# Reading a minibinder's interface with a nitrogen assimilation regulator

Our target is the nitrogen assimilation regulatory protein from Prosthecochloris, possibly just one domain of it. Its binding site runs across a short helix, neighbouring loops and a strand, mixing hydrophobic side chains with charges and exposed backbone.

Target sequence: MSGEIILLADQDPIYQRVVYDQLNNAGYGVLTAENAEDALRQAKQFSKSIDLLLTGIVSPTKNGLHLSHEIRRLRDGIMVLYMAEYFIDILADPDLDSMPVNFLRKPFTFFELSQKIEAAMQKQQW

Starting binder, 85 residues: SPDEAELLRLVNDALEKLLEAIQNSDDEEINRISWNLARRIAKAFKAGDYEDLEEALRELEEVLGGKHPEIERLIRRAIRVIRRI

Co-folded model of the target and the binder:
């Protein structure tokens, strides 16, 4: 039974709705964020644990902040799963931890999404 | 440029397949080396450092050692594009 909370961060509202519907139908609690600032605000304010950041926001902000780094600082132990067409910005980040980067290449099927989420939530931090 | 767009696609495709191979492999030493090369490749591409990009791609090809022919074909194609630039 899924009882986990996923923070879904993506700037494309149509794509976000599709992914939201898939996650909701699978029984996850889902918080949605349209940009990095909104995601950070929700990570600060949400009173329960957040188990996974599922993010299509992979480029740094204007201030050079990477959402995944800031979210991990706020929520120790949160797992991160990237959704991206191009992974180069993720991999070039000098502050990225050495593995484990979990990723899904867009476009992906619901099956691929489901498998990656399950794997990300079951793994301990490396 | 058309060559730079092609290089982006080839490099990104190679990196995607490499990360999938790392996730499906339990060889910790090779995974660590491959990961570091993936990051070096991405950094070199973003910096426009095509000499380092080619060097890192060649090192990755050696590390894969014929075990990942699809990735290695992408690498060889990327190197050919680099040489046109």
């Amino acid at each position: 039974m899924s009882g986990e909370i996923i923070l879904l961060a993506d700037q494309d509202p149509i794509y976000q709705r599709v992914v939201y519907d898939q996650l909701n139908n699978a029984g996850y609690g889902v918080l949605t964020a349209e940009n990095a600032e909104d995601a950070l605000r929700q990570a600060k304010q949400f009173s329960k644990s957040i188990d996974l950041l599922l993010t299509g926001i992979v480029s740094p902000t204007k201030n050079g902040l990477h959402l995944s780094h800031e979210i991990r600082r706020l929520r120790d132990g949160i797992m991160v799963l990237y959704m991206a067409e191009y992974f180069i910005d993720i991999l070039a980040d000098p502050d990225l931890d050495s593995m484990p980067v979990n990723f899904l290449r867009k476009p992906f099927t619901f099956f691929e999404l489901s498998q990656k989420i399950e794997a990300a939530m079951q793994k301990q931090q490396w | 440029s058309p060559d730079e767009a092609e290089l982006l696609r080839l490099v990104n495709d190679a990196l995607e397949k490499l990360l999938e191979a790392i996730q499906n492999s339990d060889d910790e030493e090779i995974n660590r080396i491959s990961w570091n090369l993936a990051r070096r490749i991405a950094k070199a591409f973003k910096a426009g450092d095509y000499e380092d990009l080619e060097e890192a791609l060649r090192e990755l090809e050696e590390v894969l050692g014929g075990k990942h022919p699809e990735i290695e074909r992408l690498i060889r194609r990327a190197i050919r594009v680099i040489r046109r630039i």

The binder's first helix faces target Y86, F87, F103 and R105, while its second faces the stretch from I88 to V101. Every structure and outcome here is computed, and none is measured. We compare each mutant with the template, meaning the best design so far. All changes are in the binder.

## E to I at position 16

What would you expect E to I at position 16 to do to binding?

Result: It probably strengthens it. In the first helix, E16 lies against target F87 and R105 and forms a salt bridge with the arginine. Isoleucine gives up the bridge but keeps both neighbours, perhaps because an uncharged side chain sits more comfortably beside the F87 ring. This mutant becomes the template.

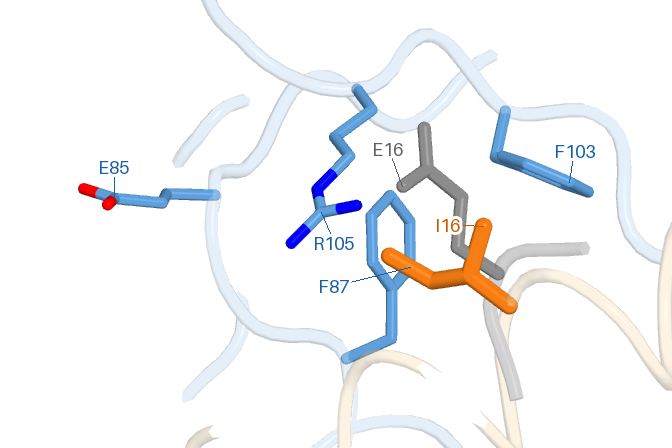
E to I at position 16 near target E85, F87, F103 and R105, with the old side chain gray, the new one orange and target residues blue. These views use one predicted model apiece and draw its polar contacts as dashes; some don't hold up in repeat predictions, and the text doesn't count them.

## I to S at position 16, A to G at position 42

True or false: I to S at position 16, with A to G at position 42, changes binding very little.

Result: True, as predicted here. Serine still meets target F87 and R105, while glycine, in the second helix, only grazes I88, L91 and A92. A new salt bridge from binder E20 to target K116 may offset some loss. The template stays.

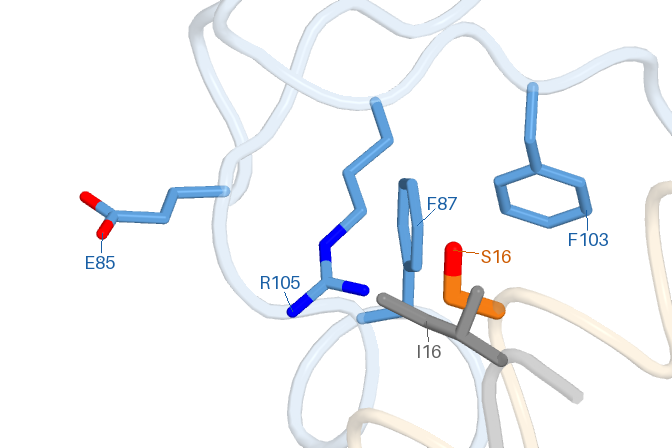
I to S at position 16, with target E85, F87, F103 and R105.

## L to G at position 15

Is L to G at position 15 likely to strengthen binding?

Result: No, it probably weakens it. Binder L15 rests against target L91, whereas glycine merely brushes F87. Removing the side chain presumably leaves a hydrophobic gap, and glycine also favors helices less.

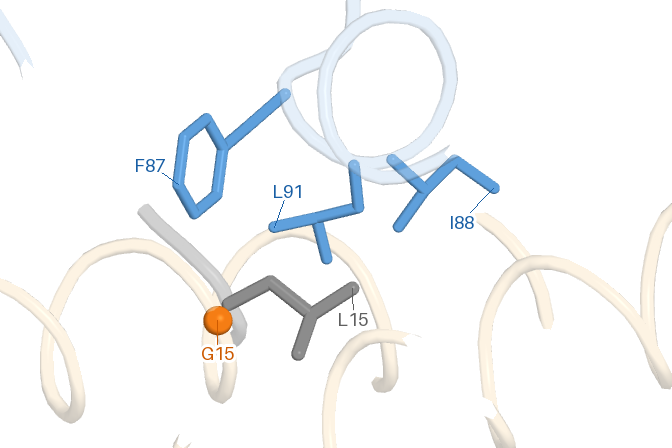
L to G at position 15, with target F87, I88 and L91.

## L to V at position 15

What should L to V at position 15 do to binding, if anything?

Result: Probably nothing. Valine still reaches target L91, which suggests that a smaller hydrophobic side chain is enough. With no gain, the template keeps leucine.

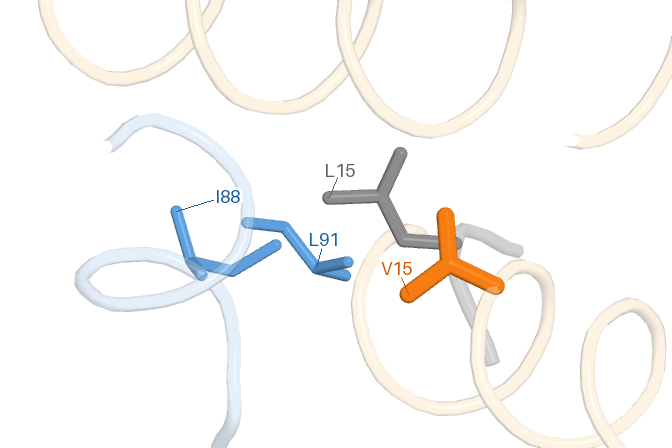
L to V at position 15, with target I88 and L91.

## L to P at position 19, A to L at position 42

True or false: L to P at position 19, with A to L at position 42, leaves binding much the same.

Result: False; predicted binding deteriorates sharply. The template's L19 meets target L91 and F103, and its A42 meets I88, L91 and A92, but the mutant cannot be placed reliably. Proline could disrupt the first helix and leucine could crowd the interface; this pair cannot separate the two.

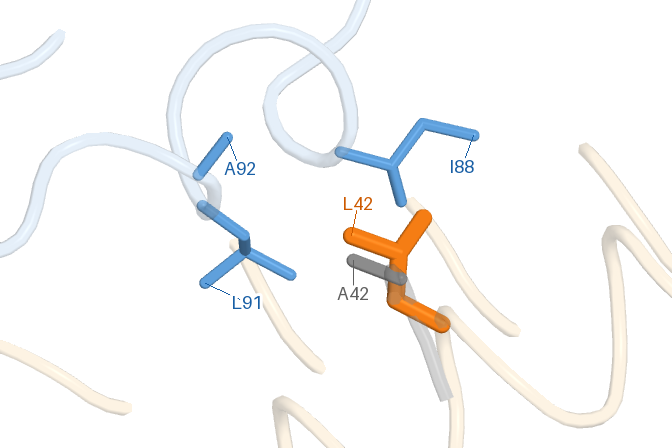
A to L at position 42, with target I88, L91 and A92.

## L to G at position 19, R to V at position 39

Is L to G at position 19, with R to V at position 39, likely to strengthen binding?

Result: No, it is probably neutral. Glycine loses target L91 and F103, and valine gives up the arginine's hydrogen bonds to the backbone of L91, D93 and L96. Binder N12 and L15 gain contacts with I88, but the contacts hardly explain such tolerance. Neither change is kept.

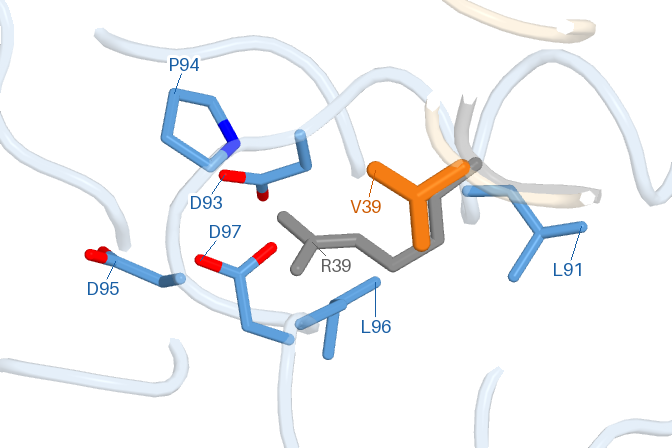
R to V at position 39, with target L91 and D93 through D97.

## R to F at position 32

What do you expect of R to F at position 32?

Result: Probably no effect on binding. Binder R32 only skims target M99, and phenylalanine finds no lasting partner, so this position seems peripheral.

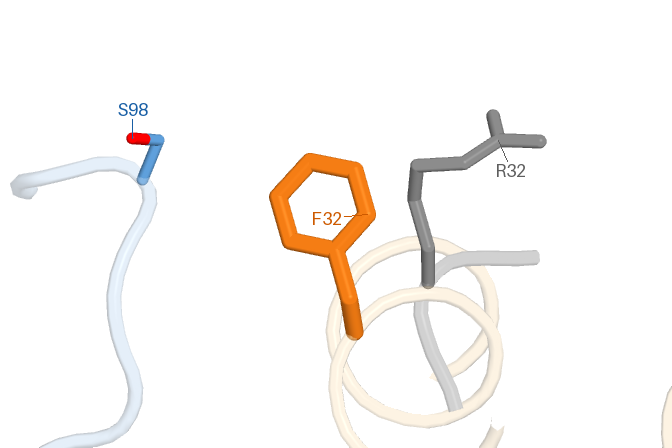
R to F at position 32, with target S98.

## D to E at position 13

True or false: D to E at position 13 changes binding very little.

Result: True, by the prediction. Both acids form a salt bridge with target R105, whose flexible side chain presumably accommodates either length. The template keeps D13.

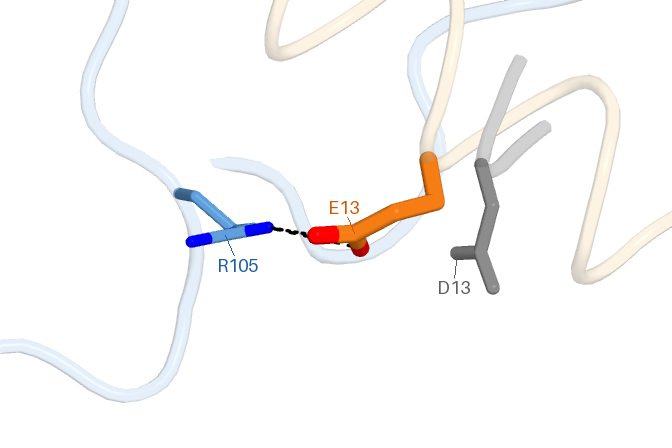
D to E at position 13, with target R105.

## L to M at position 19, K to Y at position 43

Is L to M at position 19, with K to Y at position 43, likely to strengthen binding?

Result: Yes, likely. Methionine keeps target L91 and F103, tyrosine touches A92 more lightly than lysine does, and binder R39 gains a hydrogen bond to the P94 backbone. We cannot divide the credit from this mutant alone. Both changes enter the template.

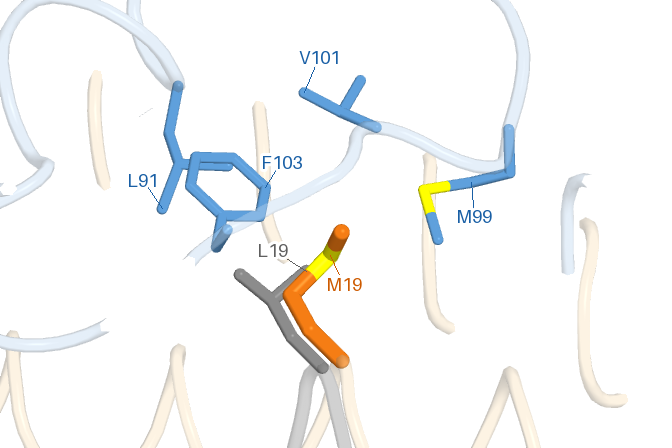
L to M at position 19, with target L91, M99, V101 and F103.

## K to M at position 46

What would K to M at position 46 do to binding?

Result: Probably weaken it. In the second helix, K46 leans on target I88 and forms a salt bridge with D89. Methionine has a similar shape but no charge, and it only grazes D89 and A92. The lost bridge is a plausible cause.

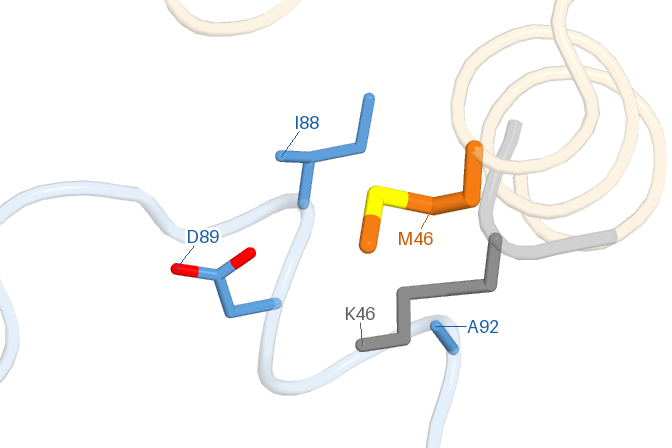
K to M at position 46, with target I88, D89 and A92.

## A to L at position 42

True or false: A to L at position 42, on its own, changes binding very little.

Result: False; modelled binding is far worse. Alanine fits against target L91 and A92, while leucine yields no trustworthy complex even without the proline. Since glycine is tolerated in an earlier pair, we infer that there is room only for something small.

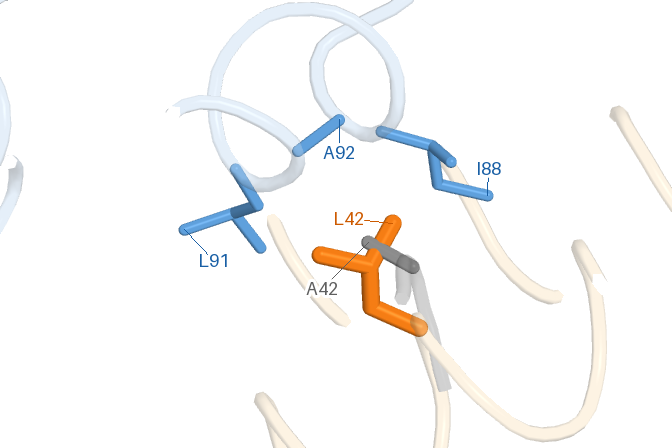
A to L at position 42, with target I88, L91 and A92.

## N to Q at position 31, W to R at position 35

Is N to Q at position 31, with W to R at position 35, likely to strengthen binding?

Result: No, it probably weakens it greatly. Neither residue at 31 holds on to the target. Binder W35, however, spreads across target L91, L96, M99 and V101, and arginine abandons them for D97. Losing that hydrophobic cover is the likelier cause, though it is not tested alone.

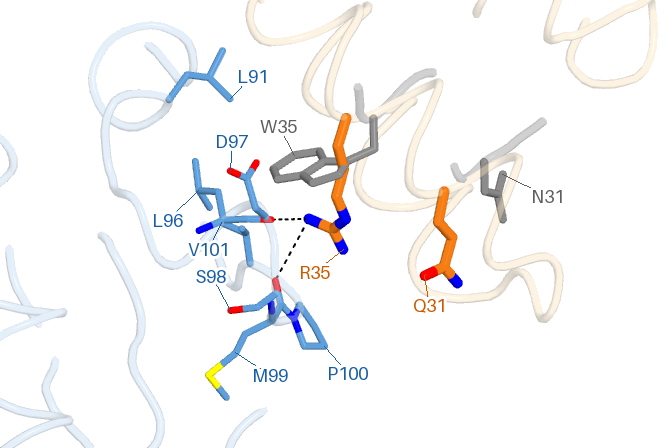
W to R at position 35 and N to Q at position 31, with target L91 and L96 through V101.

## Q to F at position 23

How would you expect Q to F at position 23 to affect binding?

Result: It probably weakens it. Both side chains lie against target P100 and W126, seemingly good company for an aromatic ring. Binder N12 loses a hydrogen bond to the E85 backbone, but the contacts offer no clear explanation.

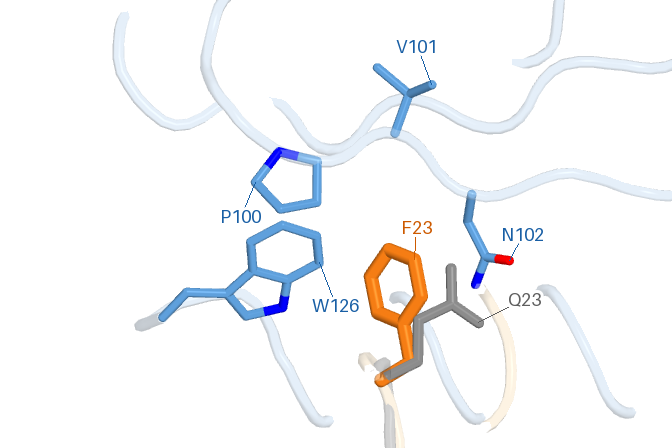
Q to F at position 23, with target P100, V101, N102 and W126, and the old binder laid onto the new pose.

## M to L at position 19

True or false: M to L at position 19 changes binding very little.

Result: False; predicted binding deteriorates. This reversal keeps binder Y43, so it suggests that methionine contributes to the earlier paired gain. Both residues meet target L91 and F103, leaving the reason unclear.

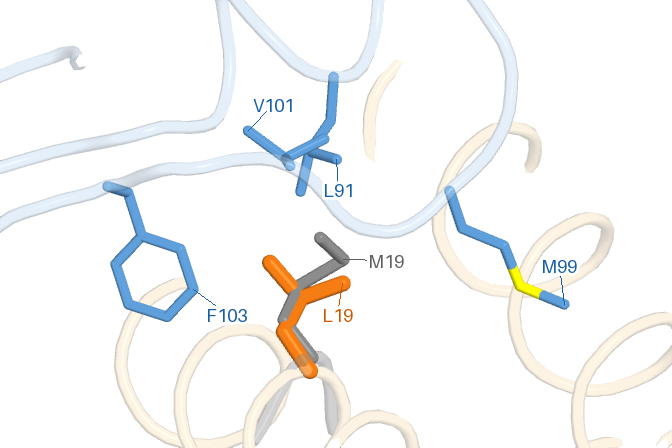
M to L at position 19, with target L91, M99, V101 and F103.

## I to M at position 22

Is I to M at position 22 likely to strengthen binding?

Result: No, it probably weakens it. Methionine makes firmer contact with target M99 than isoleucine does, but binder M19 loses F103 and L8 loses I88. The longer side chain may nudge the first helix out of place.

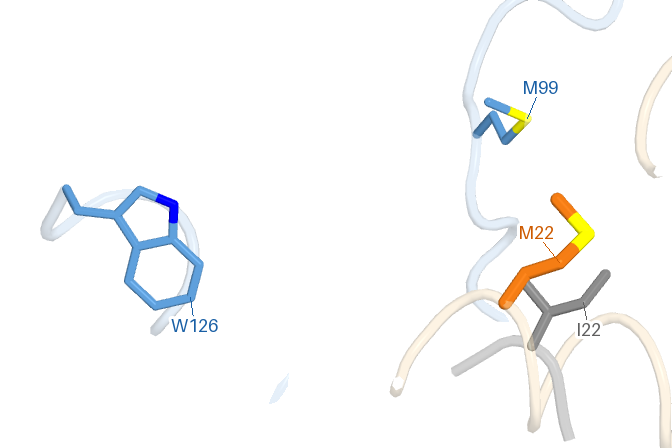
I to M at position 22, with target M99 and W126.

## F to R at position 45

What should F to R at position 45 do to binding?

Result: Probably weaken it. Binder F45 sits against target I88, which arginine scarcely reaches. A charged group is presumably a poor substitute for a ring beside this hydrocarbon side chain.

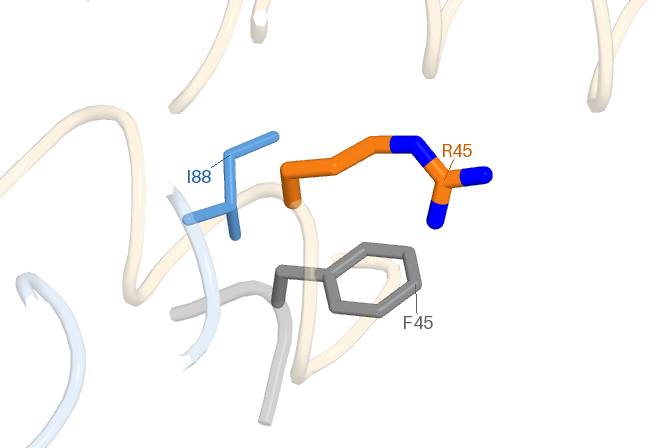
F to R at position 45, with target I88.

## K to G at position 46

True or false: K to G at position 46 changes binding very little.

Result: False; binding is expected to deteriorate. Glycine loses both target I88 and the salt bridge with D89. Methionine also fares worse here, so the positive charge looks like the common factor.

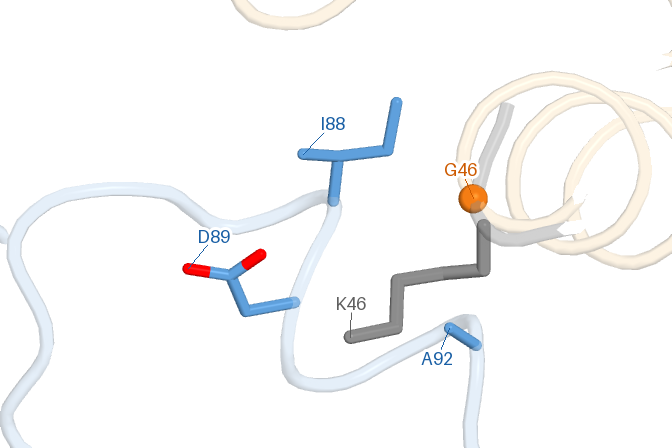
K to G at position 46, with target I88, D89 and A92.

## I to L at position 16

Is I to L at position 16 likely to strengthen binding?

Result: No, it probably weakens it. Leucine keeps target F87 but trades R105 for F103, which binder M19 loses. Serine, tolerated in an earlier pair, keeps both F87 and R105, so fit may matter more than hydrophobicity alone.

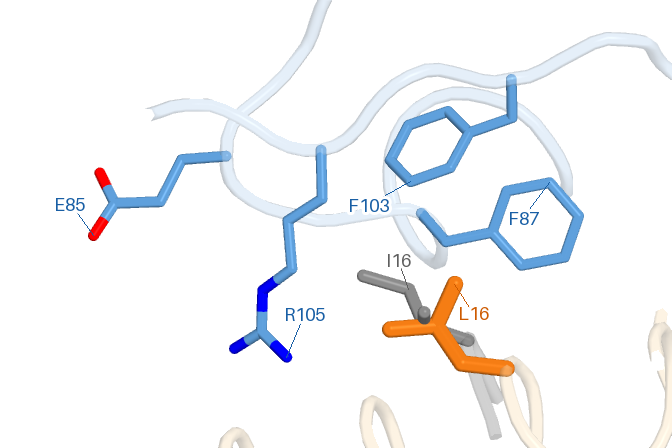
I to L at position 16, with target E85, F87, F103 and R105.

## M to N at position 19

What would you expect M to N at position 19 to do to binding?

Result: It probably strengthens it. Asparagine leaves target L91 and F103, settles against F87 and forms a hydrogen bond to the V101 backbone. Binder L15 also gains F87 and I88. The amide may help by satisfying exposed backbone, which neither leucine's nor methionine's side chain does. This mutant becomes the template.

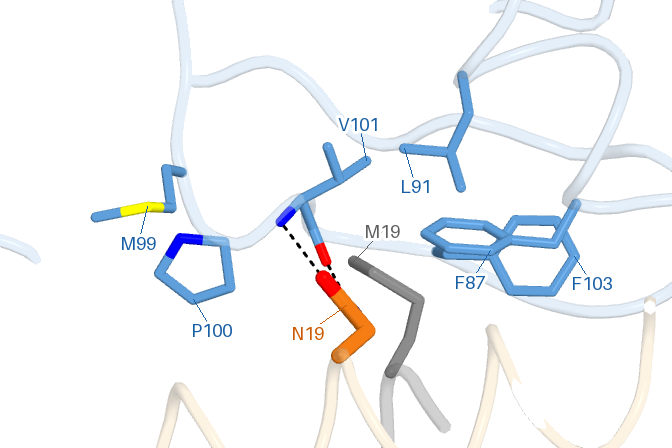
M to N at position 19, with target F87, L91, M99, P100, V101 and F103.

## What this target wants

The best design overall carries E to I at position 16, L to N at position 19 by way of methionine, and K to Y at position 43. It is predicted to bind far better than the starting binder, with a confidently modelled interface.

Final sequence: SPDEAELLRLVNDALIKLNEAIQNSDDEEINRISWNLARRIAYAFKAGDYEDLEEALRELEEVLGGKHPEIERLIRRAIRVIRRI

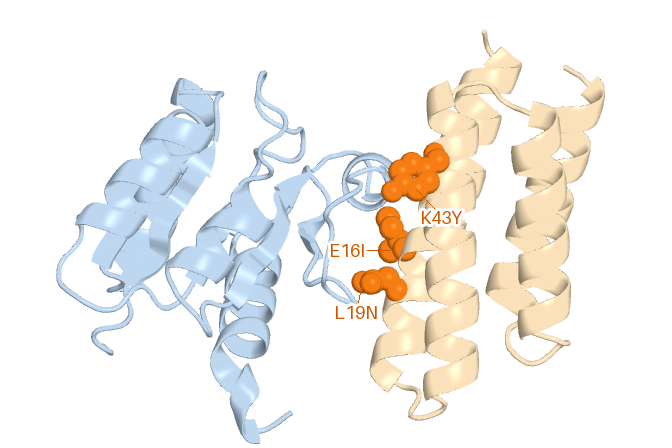
The whole final complex, with the target pale blue, the binder pale orange and side chains that differ from the start as orange spheres.

The predictions favor a hydrophobic centre: binder L15 against target L91, with valine apparently sufficient, I16 against F87, F45 against I88, and W35 across L91, M99 and V101. Position 42 should stay small.

Around that centre, they favor N19 bonding to the target's V101 backbone and K46 pairing with D89. Binder D13 pairs with R105, and glutamate serves about as well. Binder N12 and R39 also bond to target backbone, although R39 appears replaceable in one pair, and the separate value of Y43 remains uncertain.

They argue most strongly against leucine at 42 and, with less certainty about the cause, arginine at 35. They also disfavor glycine at 15, glutamate or leucine at 16, methionine at 22, phenylalanine at 23, arginine at 45 and loss of the charge at 46. Hydrophobic side chains appear to help only where their shape fits.